Interviewer: The target is a tyrosine-protein phosphatase from Actinomycetes.

Its sequence is: MTVIAVDGLTGFRDVGGMSAAGGVIREGRLFRSGHLAGLDEEGADALRTRIRRILDLRADDEAAEDVTALEGVAITRLPLYLGSTRSFFLEDYSLGEIYAHLLSGSSAQLVAAARMIAAGEPTLVHCTAGKDRTGVVIALVLSAVGADRDAVVSDYALTSQLIPAEHRRATSERLAAKYPKSQHAWMLATESPAEVMSATLAALDAEWGSAAEYLLAHGFTIEELAALRAALVAPASPAPSEGDPS

The starting minibinder is: MSALNKAKYSLIEKVVRYMYIGDMEKAIEKVDEFEKKLEKIGGNLEKFYEIAKELREKLIEYKEKLDSGNISKEETKEYKKEIYELLKEIEKN

Backbone model:
Amino acid sequence: MTVIAVDGLTGFRDVGGMSAAGGVIREGRLFRSGHLAGLDEEGADALRTRIRRILDLRADDEAAEDVTALEGVAITRLPLYLGSTRSFFLEDYSLGEIYAHLLSGSSAQLVAAARMIAAGEPTLVHCTAGKDRTGVVIALVLSAVGADRDAVVSDYALTSQLIPAEHRRATSERLAAKYPKSQHAWMLATESPAEVMSATLAALDAEWGSAAEYLLAHGFTIEELAALRAALVAPASPAPSEGDPS
Amino acid sequence: MSALNKAKYSLIEKVVRYMYIGDMEKAIEKVDEFEKKLEKIGGNLEKFYEIAKELREKLIEYKEKLDSGNISKEETKEYKKEIYELLKEIEKN
Repeated sequence: MTVIAVDGLTGFRDVGGMSAAGGVIREGRLFRSGHLAGLDEEGADALRTRIRRILDLRADDEAAEDVTALEGVAITRLPLYLGSTRSFFLEDYSLGEIYAHLLSGSSAQLVAAARMIAAGEPTLVHCTAGKDRTGVVIALVLSAVGADRDAVVSDYALTSQLIPAEHRRATSERLAAKYPKSQHAWMLATESPAEVMSATLAALDAEWGSAAEYLLAHGFTIEELAALRAALVAPASPAPSEGDPS
Repeated sequence: MSALNKAKYSLIEKVVRYMYIGDMEKAIEKVDEFEKKLEKIGGNLEKFYEIAKELREKLIEYKEKLDSGNISKEETKEYKKEIYELLKEIEKN
């Protein structure tokens, strides 16, 4: 994975280059970041040279306030619902419980995200912070094509270190004031702990067998799984016609 | 998820994976493993054994074509399509 510094864009990176079963994750295919609201013209040009599509996972109200737009790049909105923010903070859900809730309650949207990525064009996936919704989507599709588990978890864990410290502090202070009894508000706002994603993926494996089997069980097709592998994995010993995915 | 459904999806994922990697011997081996899982599950599973037999035969035929070095892009697409249809039959039953 390669972190790319772009003014006004948090955590922008290419998740390619990690090992996968029988190959490596392609560079230039899958990118992740936080929201684009701070992007200037130089940053916009930097994105245009690298990506053809943006998958915006934010809820409609978030997207309406800070519209994702980039001339020359296709924008697809696919809201990935975290559930009620009020319920999560008032009921003091942990980060792991929120991710388990995404997997059990948002499977159709997660399949749709995987389907969009399987199309094979260079794609940026983002939400507001680029941490939780983006993190689950990225971890799911990389795991589904057999990416090295430690590398997938390490990419997720890097996210909090890329969020500017002043933004993390300001968000934590705002949430602590609004939800003073929540034990987990600061973690929800500021952290991407490796052990949380590791446990989330282990639980996925235990229940479904693998991330790929999770997707198939929720409506991803066999052809789509094959397309996702072709989009994301450069095999060490490619089969004939490997460079021409249909 | 039932033991049968887990066996089905594991077969599907592994065959798609090993076909993409180009390890056709491993793909064929996964059919054998699926049949062993069916034996442990028990019950009226004859249709799955019939499909598994066809799947193994098609995977062997495809492997022989790949090994020959004389397979066209069109032939490759047709083999993949036929194998995916057999995997869909397993999925839906």

Designer: Every structure and outcome here comes from computational prediction rather than measurement.

Interviewer: The first step is K88F. Does it bind better or worse than the starting design?

Designer: Worse; predicted binding drops, so K88 stays. This lysine, on the binder's fourth helix, lies against target I222 and forms a salt bridge with E223. The variant cannot be placed confidently, but phenylalanine has no charge to pair with that glutamate, which may explain the loss.

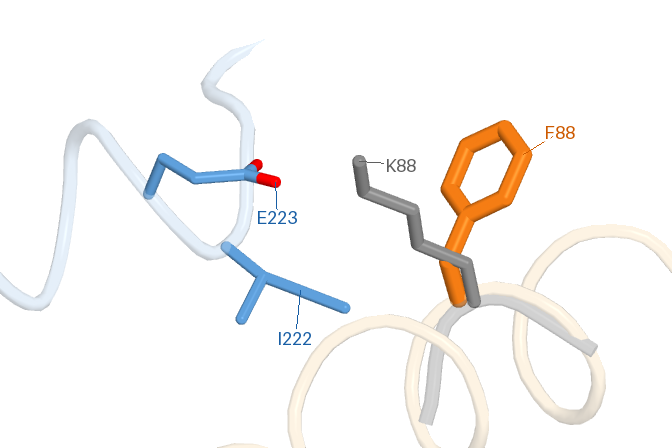
K88F overlaid on the earlier pose, with the old side chain gray, the new one orange and target I222 and E223 blue. These views use one predicted model apiece and draw its polar contacts as dashes; the description keeps to bonds found in a majority of the models.

Interviewer: Does E13M leave binding intact?

Designer: No, it is predicted to impair binding and is dropped. E13, on the binder's first helix, touches target A212 and pairs with R229, though it sits near the like-charged E213. Methionine gives no reliable pose. Removing the repulsion apparently isn't enough when a long, flexible side chain takes its place and the salt bridge goes too.

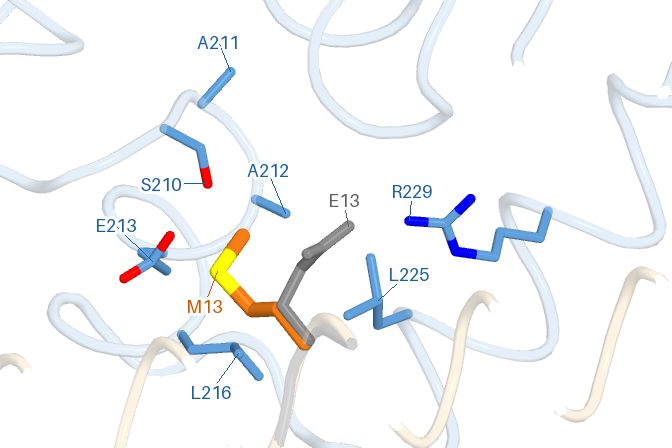
E13M overlaid on the earlier pose, near target A212, E213 and R229.

Interviewer: Does Y9I improve recognition of the target?

Designer: No, modelled recognition worsens, and Y9 stays. From the first helix, its ring rests on target E213, L216 and A217. The variant's placement is uncertain, but the smaller, branched isoleucine probably cannot cover the same stretch of target helix.

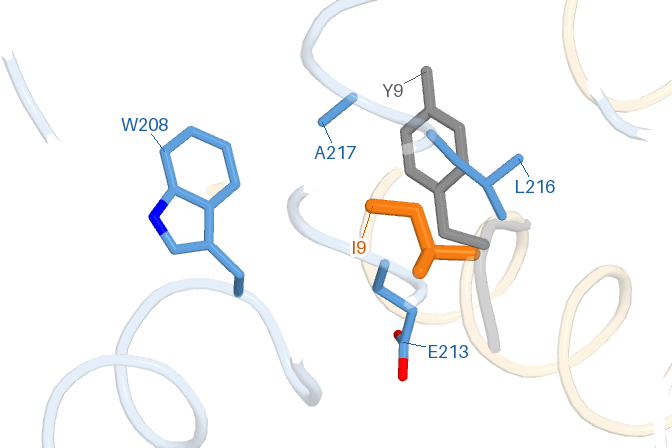
Y9I overlaid on the earlier pose, near target E213, L216 and A217.

Interviewer: Does E13V make the binder stick better?

Designer: Yes, predicted binding improves greatly, and this becomes the working design. Valine gives up the salt bridge to target R229 but keeps the contact with A212 and nestles against E213 without repelling it. Since methionine also removes the charge yet fares worse, valine's compact shape seems to matter.

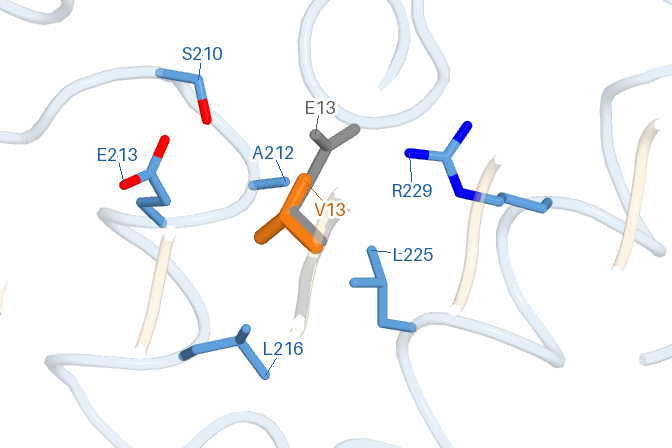
E13V with target A212, E213 and R229.

Interviewer: Imagine the working design with only K6L added. How would its affinity compare?

Designer: Expected affinity is lower, so K6 stays. This first-helix lysine grazes target E207 and E213, while leucine grazes W208, G209 and E213. Elsewhere, binder Y9, V13 and V16 lose contact with target A217, E213 and L225, respectively. A positive charge near those glutamates may help seat the helix.

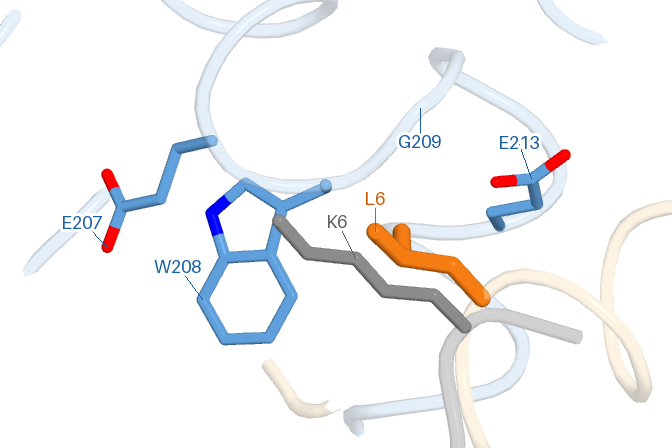
K6L with target E207, W208, G209 and E213.

Interviewer: Is Y9F+I21F predicted to strengthen or weaken binding?

Designer: To weaken it greatly, and neither replacement is kept. Both are on the first helix, where Y9 covers target E213, L216 and A217, and binder I21 meets the target loop at G22. One loses a hydroxyl and the other gains bulk, but without a dependable pose or separate variants, I can't assign the blame.

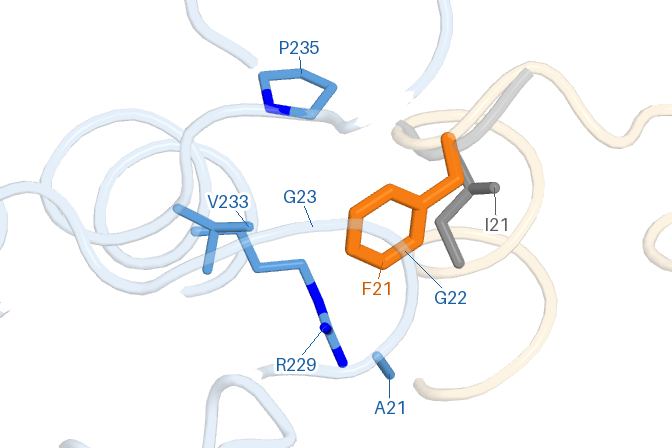
I21F overlaid on the earlier pose, near target A21, G22 and G23.

Interviewer: Suppose I'm considering ordering E91S. Is it better or worse than the working design?

Designer: Worse; computed binding drops, so it is set aside. E91, on the fourth helix, only brushes target L216 and I222, and serine makes no lasting contact. The shorter reach may matter, though such faint contacts explain little.

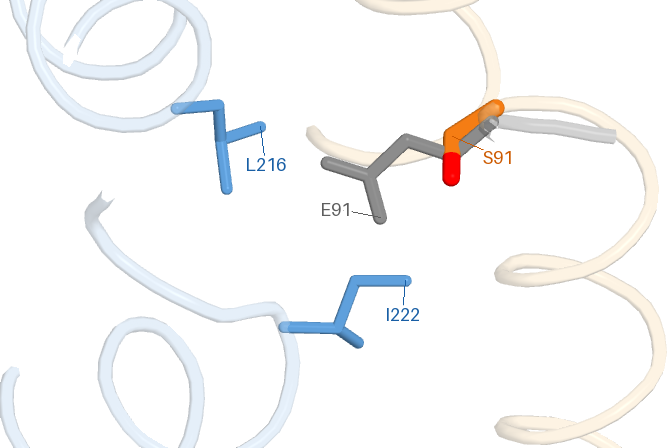
E91S with target L216 and I222.

Interviewer: Does binding survive S10L+T76I intact?

Designer: No, predicted binding is badly impaired, and the pair is discarded. S10, on the first helix, lies by target E213, with a backbone hydrogen bond in the starting model. Binder T76, on the fourth helix, skims target P240 and S241. Both replacements trade a hydroxyl for hydrophobic bulk, but no clear pose emerges, and this step cannot separate them.

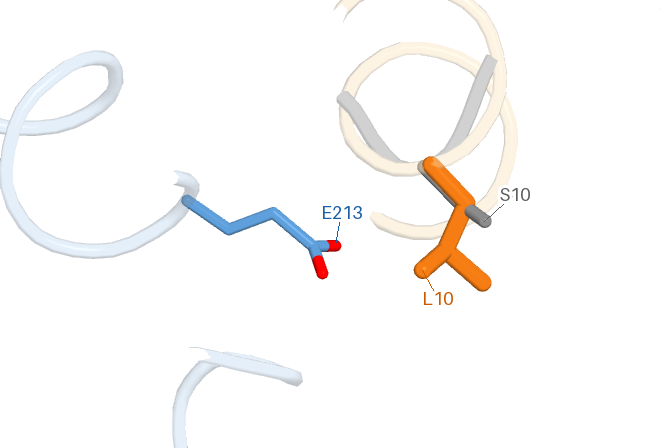
S10L overlaid on the earlier pose, near target E213.

Interviewer: Does K77H+Y84K confer better recognition?

Designer: No, predicted recognition is far worse, and both fourth-helix residues stay. K77 has no stable target contact, whereas Y84 leans on target I222 and A226. I suspect the cost lies in swapping a ring for a charge against that nonpolar patch, but the variant has no trustworthy pose and neither replacement is isolated.

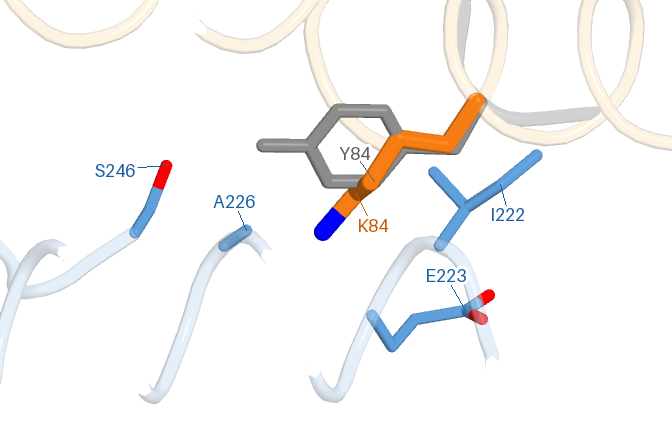
Y84K overlaid on the earlier pose, near target I222, E223 and A226.

Interviewer: Would T76N make it stick better?

Designer: No, modelled binding stays roughly where it is, and T76 is retained. Threonine lightly touches target P240 and S241, and asparagine just as lightly touches S241 and E242. Either small polar residue seems acceptable beside this loop.

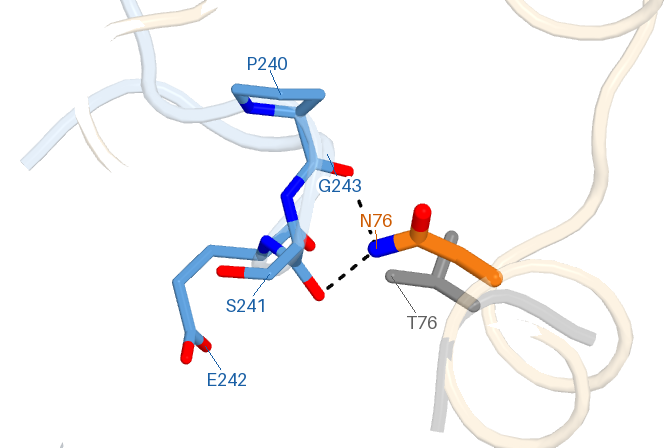
T76N with target P240, S241 and E242.

Interviewer: Picture a version differing only by K73E. How does its affinity compare?

Designer: Predicted affinity is higher, so K73E joins E13V in the working design. This fourth-helix lysine touches target S241 in the starting model, but by now it has no steady contact, and neither does glutamate. The contacts don't explain the gain.

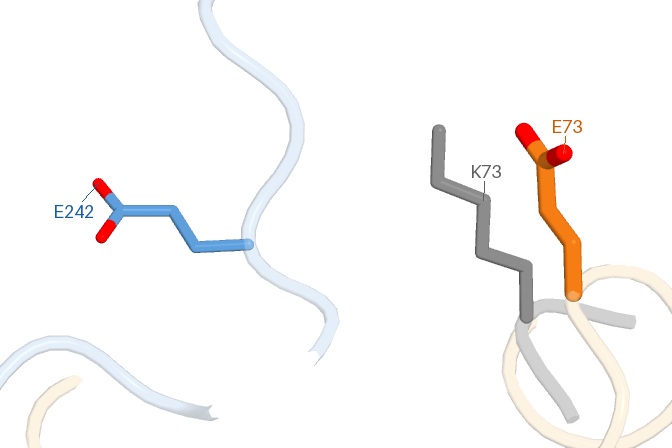
K73E with target E242.

Interviewer: Should V13D+L87V strengthen or weaken binding?

Designer: It is predicted to weaken it sharply, and neither is carried forward. Binder V13 fits against target A212 and E213, while L87, on the fourth helix, meets target I222. Aspartate may restore the repulsion with E213, and the shorter valine may not reach I222. With no reliable pose, either or both could be responsible.

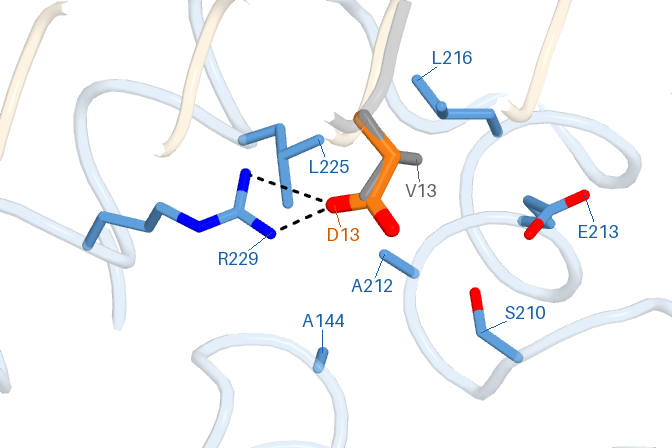
V13D with target A212, E213 and R229.

Interviewer: If I order I21Q+L87I, should I expect better or worse binding?

Designer: Much worse, by the prediction, so the working design stands. Binder I21 touches target G22, and binder L87 touches target I222. Glutamine makes the first position polar, and isoleucine moves the branch point at the second. Either could disturb a close fit, but the variant's pose is unresolved.

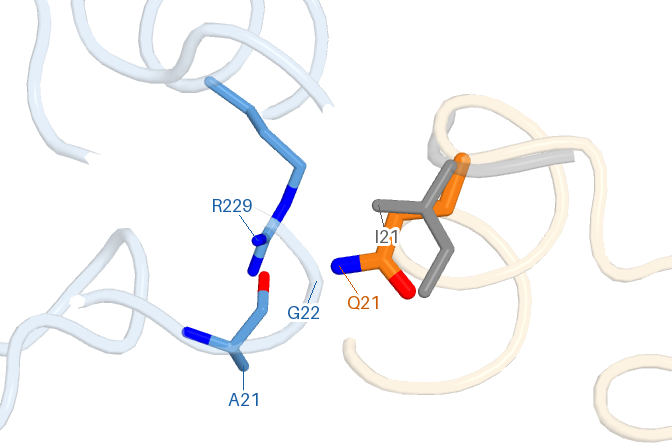
I21Q overlaid on the earlier pose, near target A21, G22 and R229.

Interviewer: Does R17E+E91Q leave binding intact?

Designer: Yes, and predicted binding improves greatly, so both enter the working design. On the first helix, R17 presses against target R229, positive against positive; glutamate keeps the contact and forms a salt bridge. Binder Q91 still brushes target L216 and I222, now also F220, and binder T76 settles against target S241. The charge reversal is the more obvious explanation, but the credit belongs to the pair.

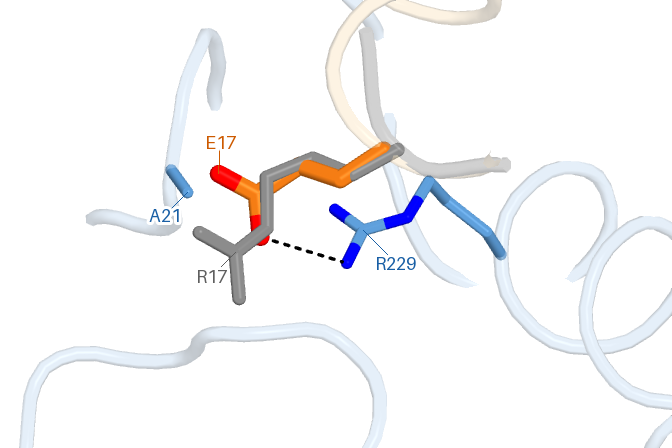
R17E with target A21 and R229.

Interviewer: Is recognition improved by Y20H?

Designer: No, computed recognition worsens, and Y20 stays. This first-helix tyrosine lies across target R229, A230, V233 and P235 and hydrogen-bonds to the backbone of V233. Histidine loses that bond and the A230 contact, and binder T76 slips off target S241. The smaller ring probably lacks the necessary reach.

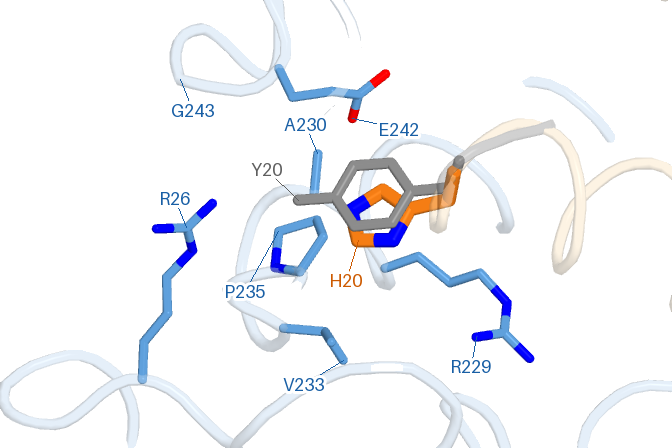
Y20H with target R229, A230, V233 and P235.

Interviewer: Does E17Y help the binder stick?

Designer: No, it makes predicted binding far worse, so E17 stays. Tyrosine still touches target R229, reaches A21 and hydrogen-bonds to the backbone of G22, but the salt bridge is gone. Binder I21, L66 and T76 also lose their hold on target G22, P240 and S241, respectively. This suggests that the charge pair is worth more than the new contacts.

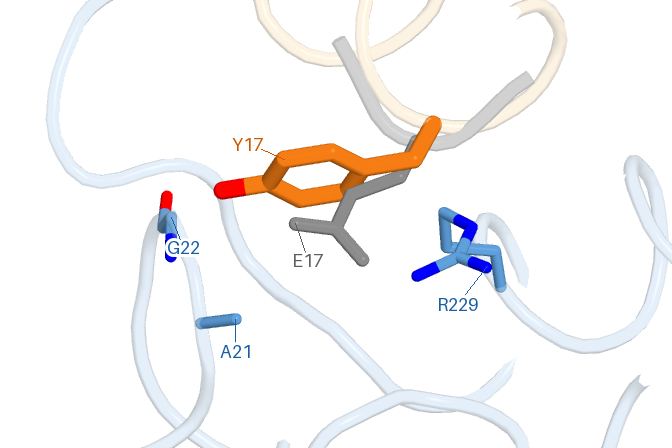
E17Y with target A21, G22 and R229.

Interviewer: Imagine adding S10L alone. How would affinity compare?

Designer: Expected affinity is roughly unchanged, and S10 is kept. Serine and leucine both make only glancing contact with target E213. That casts suspicion on T76I in the earlier pair, although the working design has changed since then.

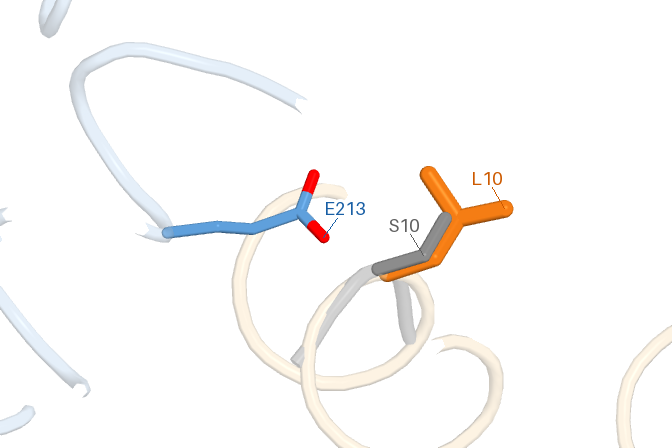
S10L with target E213.

Interviewer: Which design is best overall?

Designer: The one carrying E13V+R17E+K73E+E91Q. It is predicted to bind far better than the start, with a confidently modelled interface.

Its sequence is: MSALNKAKYSLIVKVVEYMYIGDMEKAIEKVDEFEKKLEKIGGNLEKFYEIAKELREKLIEYKEKLDSGNISEEETKEYKKEIYELLKEIQKN

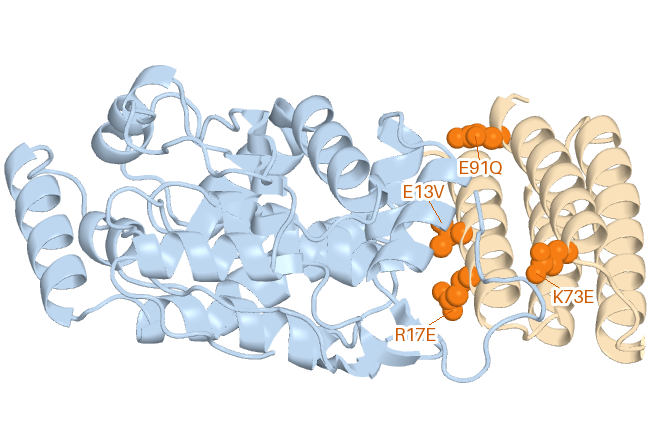
The final complex, with the target pale blue, the binder pale orange and the side chains that differ from the start as orange spheres.

Interviewer: What does this target want from a binder?

Designer: The predictions favor close nonpolar packing from the binder's first and fourth helices, bordered by complementary charges. On the first helix, that means tyrosine at 9 over target L216 and A217, compact valine at 13 against target A212 and E213, glutamate at 17 facing target R229, and tyrosine at 20 reaching the backbone of target V233. Binder I12, V16 and I21 add hydrophobic contacts, though none is varied alone.

On the fourth helix, Y84, L87 and K88 gather around target I222, with the lysine also pairing with target E223. Around the edges, the predictions favor lysine over leucine at 6, glutamate over lysine at 73, and a longer polar side chain over serine at 91. Position 10 tolerates leucine, and 76 tolerates asparagine.

They disfavor like charges facing target E213 or R229, a long side chain at binder position 13, smaller substitutes for the first-helix tyrosines, and aromatic rings in place of the salt bridges at 17 and 88.